Interviewer: The target is a bacterial DUF4242 domain-containing protein, with the sequence: MPKFIIERELPGAGALPQQELKAISQKSCDVLREMGPEVQWLESYITGDKIYCVYIAPNEGLIREHAQKGEFPINSVSRVMNVIDPTTAE

The starting nanobody, numbered sequentially along its chain, is: QVQLVESGGGLVQAGGSLRLSCAVSGRTDYIFYAGWFRQAPGKEREFVATIRWYTGETLYADSVKGRFTISRDTAKNMVFLQMNSLKIEDTALYYCAVSQSLRGEPPTRPEEYKYWGQGTQVTVSS

The two are predicted to dock like this:
Amino acid sequence: MPKFIIERELPGAGALPQQELKAISQKSCDVLREMGPEVQWLESYITGDKIYCVYIAPNEGLIREHAQKGEFPINSVSRVMNVIDPTTAE
Amino acid sequence: QVQLVESGGGLVQAGGSLRLSCAVSGRTDYIFYAGWFRQAPGKEREFVATIRWYTGETLYADSVKGRFTISRDTAKNMVFLQMNSLKIEDTALYYCAVSQSLRGEPPTRPEEYKYWGQGTQVTVSS
Repeated sequence: MPKFIIERELPGAGALPQQELKAISQKSCDVLREMGPEVQWLESYITGDKIYCVYIAPNEGLIREHAQKGEFPINSVSRVMNVIDPTTAE
Repeated sequence: QVQLVESGGGLVQAGGSLRLSCAVSGRTDYIFYAGWFRQAPGKEREFVATIRWYTGETLYADSVKGRFTISRDTAKNMVFLQMNSLKIEDTALYYCAVSQSLRGEPPTRPEEYKYWGQGTQVTVSS
């Protein structure tokens, strides 16, 4: 099943208080529960002004549906074609 | 599903004060902004104030800045508007609204708020 990286612009994201991070996570989980098991949120990386989310889903359309239902910003969606790490050099 | 119930409206003399309250219930785990809007007869809803739920940062319309104070109680899920130095022009139906949309900038337009109360009337007399 395809993996996607989603870029979300959110000014001040790196300074979000823990209670707000919890609220964001709860909303994402509620939307995913409503959409069913085909869309899986793996993790998100929060930088200064952006959030990079990693999802598994059958297609990009479901990723965009999640963002619409959750009212999350969505600036780009990139399908992961390959993953490398130091072991790839071996 | 979020429900909002405003209270505290009424008749008050110009120069007087009034405190509005808004009780928020239902799915309150992720309120990001709460705000107040007002509507005079024959006019469109006008932004009054908004507060970022988890940080307390506020933004006010120029017409009320320095006279009105928005606040919230995150433990009781309450939003308040303290209105001082009231003018006849402040006469309106006052609405409480919440946004569950994740945004970097304070929402000041009515369409940016998904949930609304039915409003509480404020009438300022001379």

Designer: Every structure and outcome here is a computer prediction, with no laboratory measurement behind it.

Interviewer: What happens with F32Y and T55S in the binder?

Designer: The pair is computed to be unfavorable. In CDR1, Phe32 rests against the target's Glu20, Ala23 and Ile24, while tyrosine keeps only Glu20 and Ile24. In CDR2, Thr55 touches the target's Pro17, and serine has no steady partner. The binder's Asp29 also comes near the target's like-charged Asp30. A hydroxyl may suit the partly greasy patch at position 32 poorly, but neither change is isolated. The starting design remains the current lead.

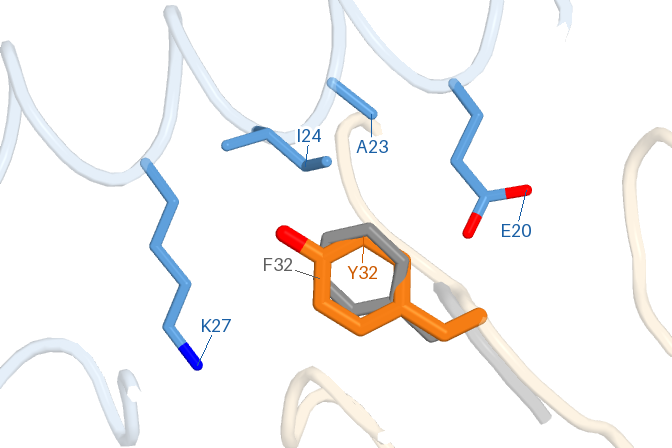
F32Y beside target Glu20, Ala23, Ile24 and Lys27, with the old side chain gray, the new one orange and the target's residues blue. Each close-up shows one of several predicted models, with close polar atoms joined by dashes; the text follows the consensus of the predictions, so the two can differ.

Interviewer: How about D29V, Y30N, Y54F and G104N?

Designer: That mutant is computed to be strongly unfavorable, with no reliable placement on the target. In the current lead, binder Tyr30 lies along target Ala23, Gln26 and Lys27 and hydrogen-bonds to Asp30. Binder Tyr54 covers Gln19, Glu20 and Ala23 on the same helix, while Asp29 and Gly104 only graze the target. Shrinking one tyrosine and removing the other's hydroxyl could weaken that coverage.

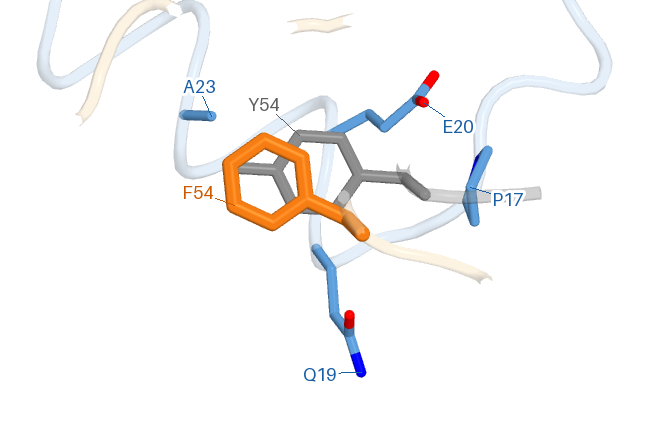
Y54F with target Pro17, Gln19, Glu20 and Ala23.

Interviewer: And F32V, R52Y, T55S and L102M?

Designer: Together they are computed to be very unfavorable, and the binding mode becomes uncertain. Binder Arg52 in CDR2 forms a salt bridge with target Glu20, which tyrosine cannot reproduce. Leu102 in CDR3 nestles among the target's Leu10, Ile24, Phe72 and Pro73, with a backbone-to-backbone hydrogen bond to Glu71. With the Phe32 and Thr55 contacts also disturbed, no single cause stands out.

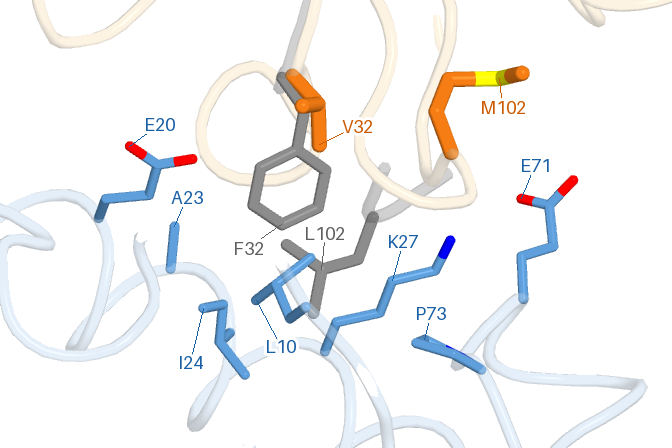
L102M and F32V, overlaid on the earlier pose, near target Leu10, Glu20, Ile24 and Pro73.

Interviewer: What do Q100E and E112Q do?

Designer: They are computed to be about neutral, so the current lead stays. Binder position 100 keeps its backbone hydrogen bond to target Lys27, though glutamate puts a negative charge near the target's Glu71. Position 112 has no steady contact either way. The binder's Arg103 gains contact with Glu71, while Tyr30 loses Ala23 and Leu102 loses Leu10 and Pro73. The contacts don't explain why this evens out.

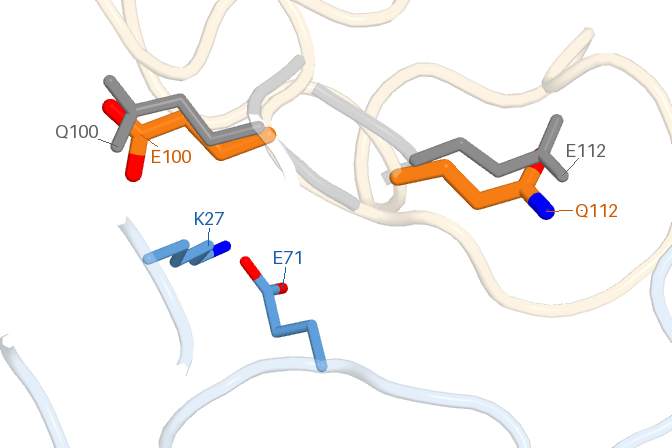
Q100E and E112Q, shown with target Lys27 and Glu71.

Interviewer: Where do D29G, F32L, Y54P and S101G lead?

Designer: To a mutant computed to be highly unfavorable, without a trustworthy pose. It replaces both Phe32 and Tyr54 along the target helix, and removes the Ser101 side chain that touches target Glu71. Proline restricts a backbone and glycine loosens it, so altered loop shapes are a plausible cause. This says little about any one change.

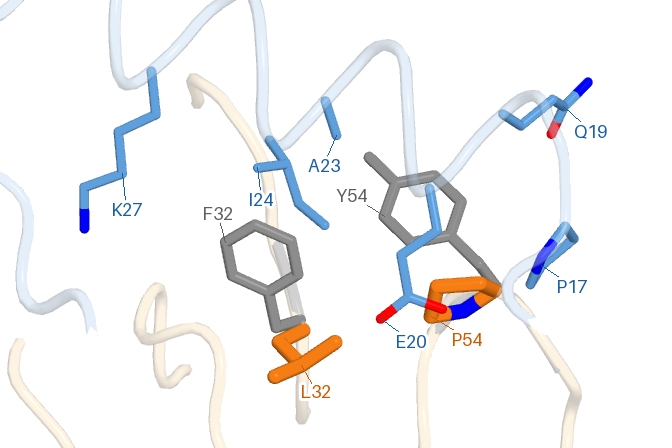
Y54P and F32L, overlaid on the earlier pose, near target Gln19, Glu20, Ala23 and Ile24.

Interviewer: What about R52Q with S101R?

Designer: The pairing is computed to be strongly unfavorable, and no dependable complex emerges. Glutamine lacks the charge for Arg52's salt bridge to target Glu20. An arginine at 101 might seem to suit target Glu71, but it is far bulkier than the serine there. Lost charge pairing, crowding or both could be responsible.

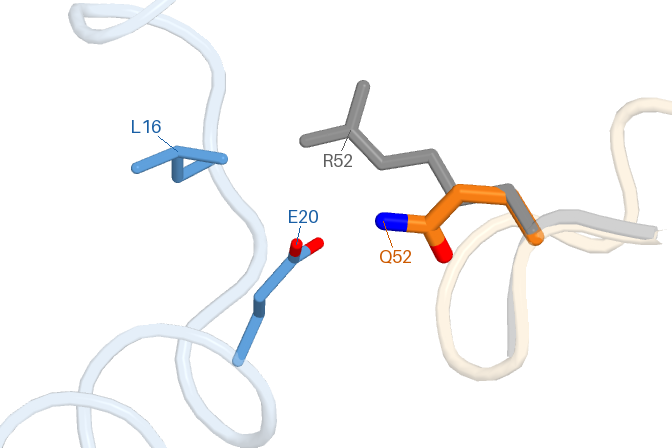
R52Q, overlaid on the earlier pose, with target Leu16 and Glu20.

Interviewer: How does the binder take F32K, Y54F, L102F and G104E?

Designer: The set is computed to be very unfavorable, leaving its position on the target unresolved. Lysine brings a charge to where Phe32 meets target Ala23 and Ile24, and glutamate adds another where Gly104 brushes Leu10 and Pro11. Charges beside nonpolar surfaces may be costly. The effects of the phenylalanines at 54 and 102 can't be separated from that.

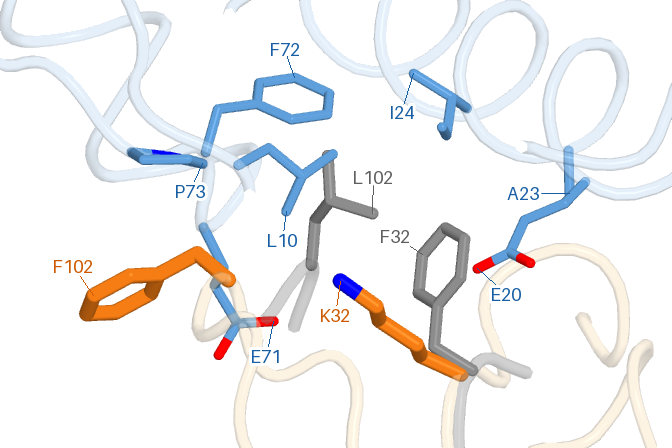
L102F and F32K, overlaid on the earlier pose, near target Leu10, Ala23, Ile24 and Phe72.

Interviewer: And L102G alone?

Designer: Even alone, it is computed to be severely unfavorable, with no convincing pose. Glycine could in principle keep the backbone bond to target Glu71, but it has no side chain to offer Leu10, Ile24, Phe72 and Pro73. I infer that filling this hydrophobic pocket anchors the binder, although added loop flexibility could also matter.

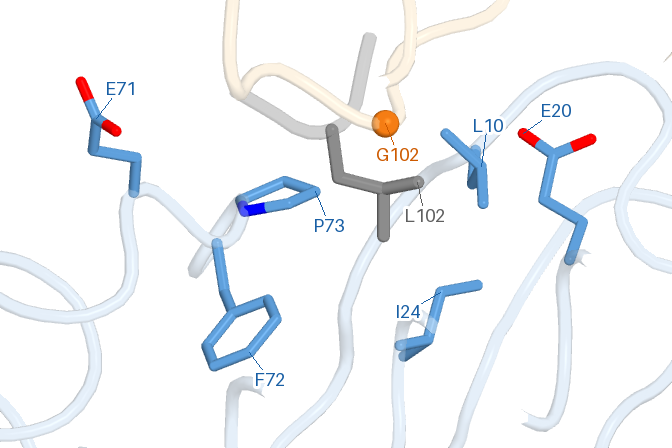
L102G, overlaid on the earlier pose, with target Leu10, Ile24, Phe72 and Pro73.

Interviewer: What comes of Y30F, R52N, Q100H and G104L?

Designer: This combination is computed to be highly unfavorable, and can't be placed reliably. Phenylalanine lacks the hydroxyl that Tyr30 offers target Asp30, and asparagine lacks the charge that Arg52 offers Glu20. Giving up both is a plausible cause, though the histidine by target Lys27 and the leucine by Leu10 and Pro11 may contribute.

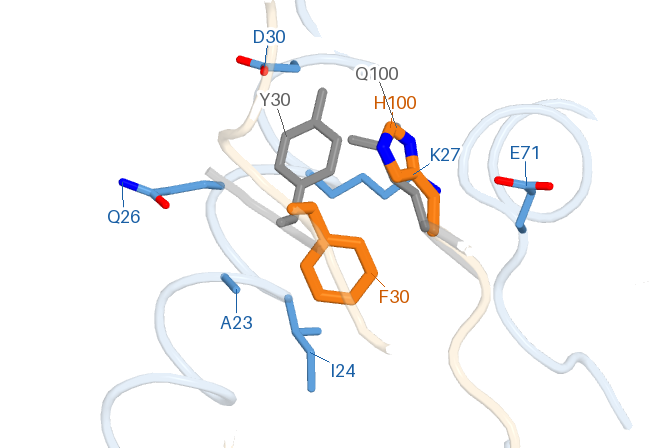
Y30F and Q100H, overlaid on the earlier pose, near target Lys27, Asp30 and Glu71.

Interviewer: How does Y30R fare by itself?

Designer: It is computed to be strongly unfavorable. The arginine forms a salt bridge with target Asp30 in place of tyrosine's hydrogen bond and still touches Lys27, but loses Ala23 and Gln26. A flexible, charged chain may sit against this helix less well than a flat ring, especially beside a positive lysine. A new salt bridge doesn't guarantee a better design.

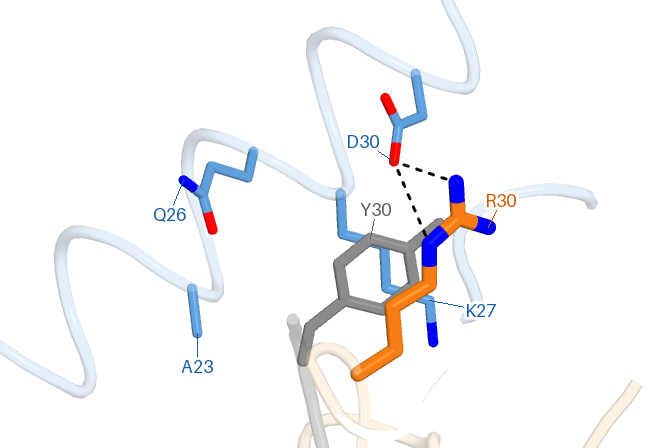
Y30R with target Ala23, Gln26, Lys27 and Asp30.

Interviewer: What about R27Y, D29P, Y30F and T55P?

Designer: They are computed to be very unfavorable, and the pose is uncertain. Binder Arg27 only skims target Asp30 and Glu34, but replacing it removes a positive charge near those acids, while Tyr30 loses its hydrogen-bonding hydroxyl. The prolines might also distort CDR1 beside the helix and CDR2 beside target Pro17.

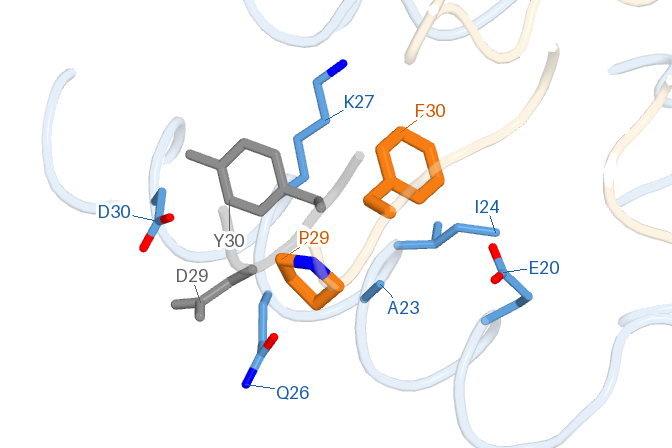
Y30F and D29P near target Ala23, Gln26, Lys27 and Asp30.

Interviewer: And T55S with Q100T?

Designer: This pair is computed to be favorable and becomes the current lead. Thr100 keeps the backbone bond to target Lys27 and adds a hydrogen bond to Glu71. Binder Lys114 also gains a salt bridge with Glu71, while Ser101's contact there fades and Ser55 only brushes Pro17. A short hydroxyl side chain at 100 seems well suited to Glu71, though neither change appears alone.

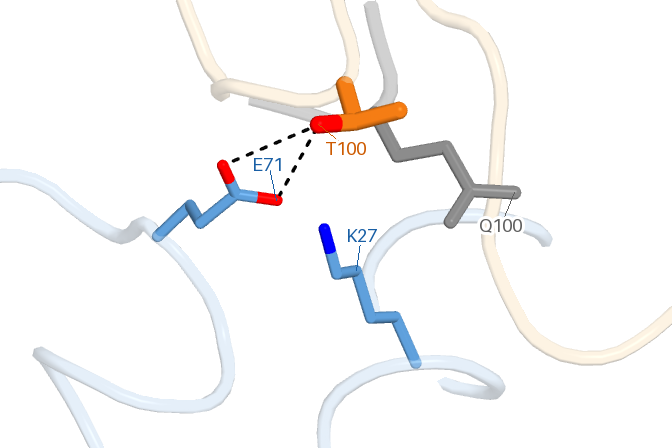
Q100T with target Lys27 and Glu71.

Interviewer: On that background, what do Y33F, E57T, L102F and E105T do?

Designer: The mutant is computed to be favorable, and all these changes carry forward in the current lead. Phe102 keeps target Leu10, Ile24, Phe72 and the backbone bond to Glu71, gives up Pro73, and reaches Leu16, Glu20 and Ile51. Positions 33 and 57 have no steady contact before or after, and 105 loses a faint one with Pro11. Ser55 settles against Pro17, while Lys114's salt bridge disappears.

A fuller pocket may explain the gain, but so might removing negative charges. L102F also appears in an earlier unfavorable mutant, so the accompanying changes matter.

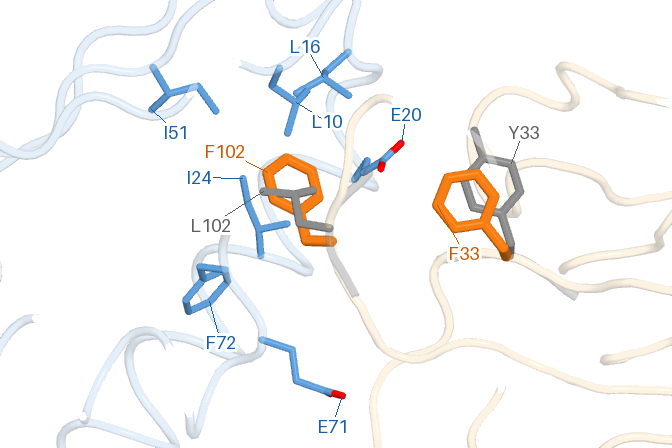
L102F and Y33F, shown with target Leu10, Leu16, Ile24, Ile51 and Phe72.

Interviewer: What follows from D29Q, F32G, S55E and T100I?

Designer: A result computed to be severely unfavorable, with no well-defined pose. Glycine strips away Phe32's contact with target Glu20, Ala23 and Ile24, and isoleucine has no hydroxyl for Glu71. Glutamate puts a charge by target Pro17, while Asp29 has no steady contact to lose. Several of these could add up.

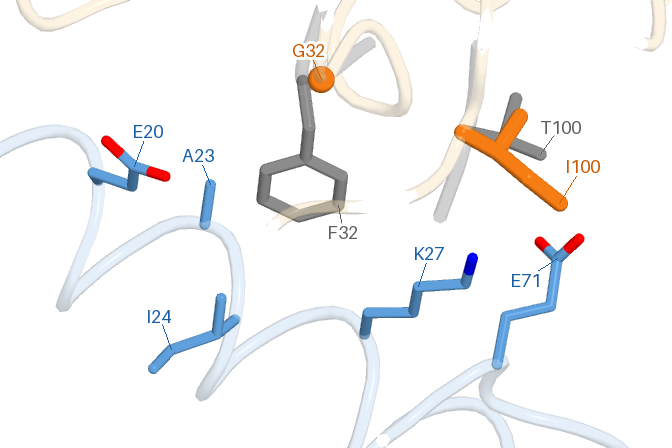
F32G and T100I, overlaid on the earlier pose, near target Glu20, Ala23, Ile24 and Glu71.

Interviewer: How about Y30F, Y54I, T100V and S101T?

Designer: These too are computed to be highly unfavorable, and the placement is unreliable. Phenylalanine and valine roughly preserve shape but remove the hydroxyls facing target Asp30 and Glu71. Isoleucine replaces the ring over Gln19, Glu20 and Ala23, and threonine adds bulk where Ser101 grazes Glu71. Shape alone may not satisfy these acidic partners.

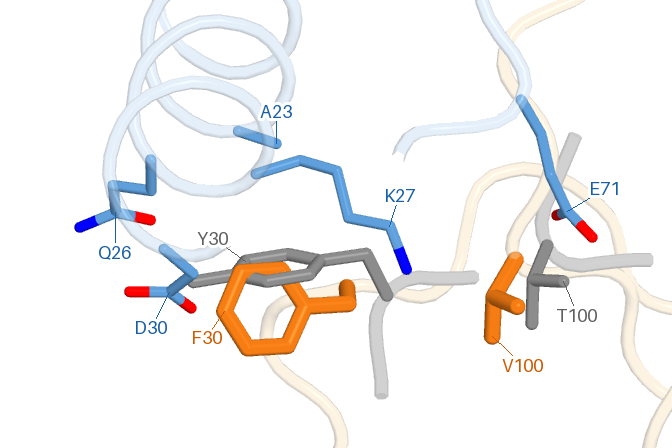
Y30F and T100V near target Lys27, Asp30 and Glu71.

Interviewer: What does Y30R do in the current lead?

Designer: Here it is computed to be unfavorable, though by a smaller margin than before. Arginine again forms a salt bridge with target Asp30, this time keeping Gln26 as well as Lys27 and losing Ala23. The preference for tyrosine holds in both backgrounds, which suggests that its ring and neutral hydroxyl suit the site better than a charge.

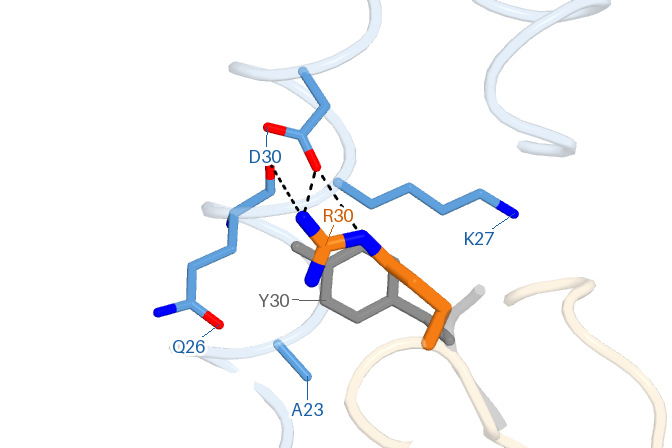
Y30R with target Ala23, Gln26, Lys27 and Asp30.

Interviewer: And Y30L, F32K, Y54K and F102I?

Designer: That set is computed to be very unfavorable, with no credible pose. It removes the aromatic rings lining the target helix and the one in the pocket by Leu10 and Ile51. Leucine can't supply Tyr30's hydrogen bond to target Asp30, and the lysines, although near Glu20, would also face nonpolar Ala23. The blame can't be divided.

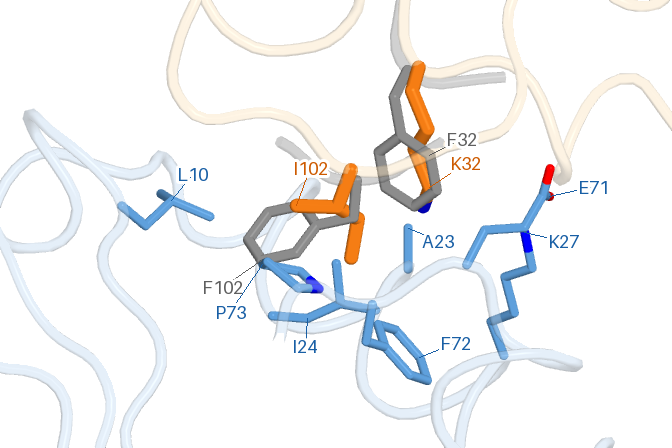
F102I and F32K, overlaid on the earlier pose, near target Leu10, Ala23, Ile24 and Phe72.

Interviewer: What about D29F, F32K, T100N and G104R?

Designer: Again the mutant is computed to be strongly unfavorable, and the complex is poorly defined. Lysine at 32 may clash chemically with target Ile24, although it never appears alone. Asparagine may not reproduce Thr100's bond to Glu71, arginine may crowd Leu10 and Pro11, and phenylalanine adds bulk at 29, which has no steady partner.

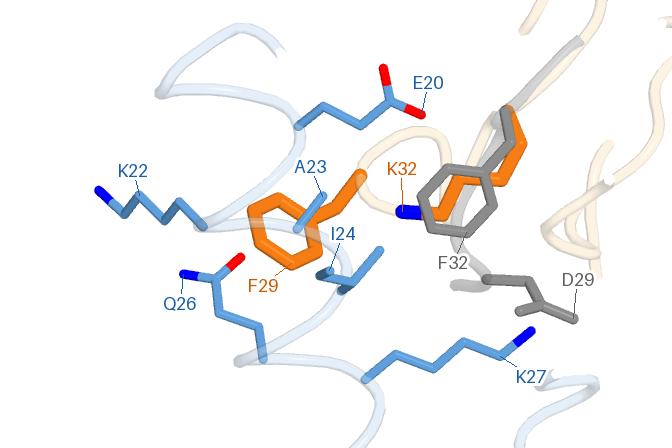
F32K and D29F, overlaid on the earlier pose, near target Glu20, Ala23, Ile24 and Gln26.

Interviewer: How does F32L do alone?

Designer: It is computed to be favorable and becomes the current lead. Leucine keeps target Glu20 and Ile24 and lets go of Ala23. Binder Ser101 gains a hydrogen bond to Glu71, Phe102 trades Glu20 for Pro73, and Tyr30 loses Gln26. A smaller hydrophobic side chain may let CDR3 settle better.

Binder Asp29 also approaches target Asp30. That and the loss of Ala23 occur in the unfavorable F32Y mutant too, so neither seems decisive. F32L's earlier poor showing may reflect its companions or the different background.

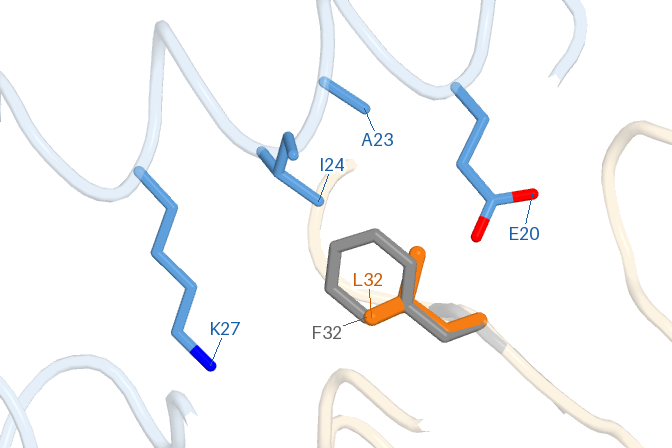
F32L with target Glu20, Ala23, Ile24 and Lys27.

Interviewer: Which design is best overall?

Designer: This one, carrying F32L, Y33F, T55S, E57T, Q100T, L102F and E105T. It is computed to be far more favorable than the start, with a confidently predicted interface. Its sequence is: QVQLVESGGGLVQAGGSLRLSCAVSGRTDYILFAGWFRQAPGKEREFVATIRWYSGTTLYADSVKGRFTISRDTAKNMVFLQMNSLKIEDTALYYCAVSTSFRGTPPTRPEEYKYWGQGTQVTVSS

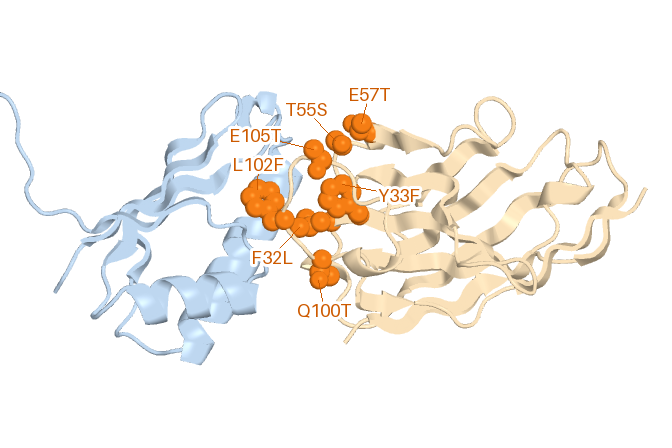
The final complex, with the target pale blue, the binder pale orange and side chains that differ from the start as orange spheres.

Interviewer: So what does this target want from a binder?

Designer: The predictions favor a large hydrophobic side chain at binder position 102, with phenylalanine reaching target Leu10, Leu16, Ile24, Ile51, Phe72 and Pro73 while its backbone bonds to Glu71. At 32, they favor leucine against Glu20 and Ile24. Along the helix, the best design keeps Tyr30 against target Lys27 and Asp30, and Tyr54 over Gln19, Glu20 and Ala23, with Ser55 at the neighboring Pro17.

The target's acids find complementary partners: binder Arg52 for Glu20, binder Arg27 for Asp30, and the small polar Thr100 and Ser101 for Glu71, with Thr100 also making a backbone bond to Lys27.

The clearest things to avoid are glycine at 102 and arginine at 30. On evidence from combined changes only, the predictions also disfavor losing Arg52 or either of those tyrosines, putting lysine at 32, enlarging Gly104 and adding prolines to the contact loops.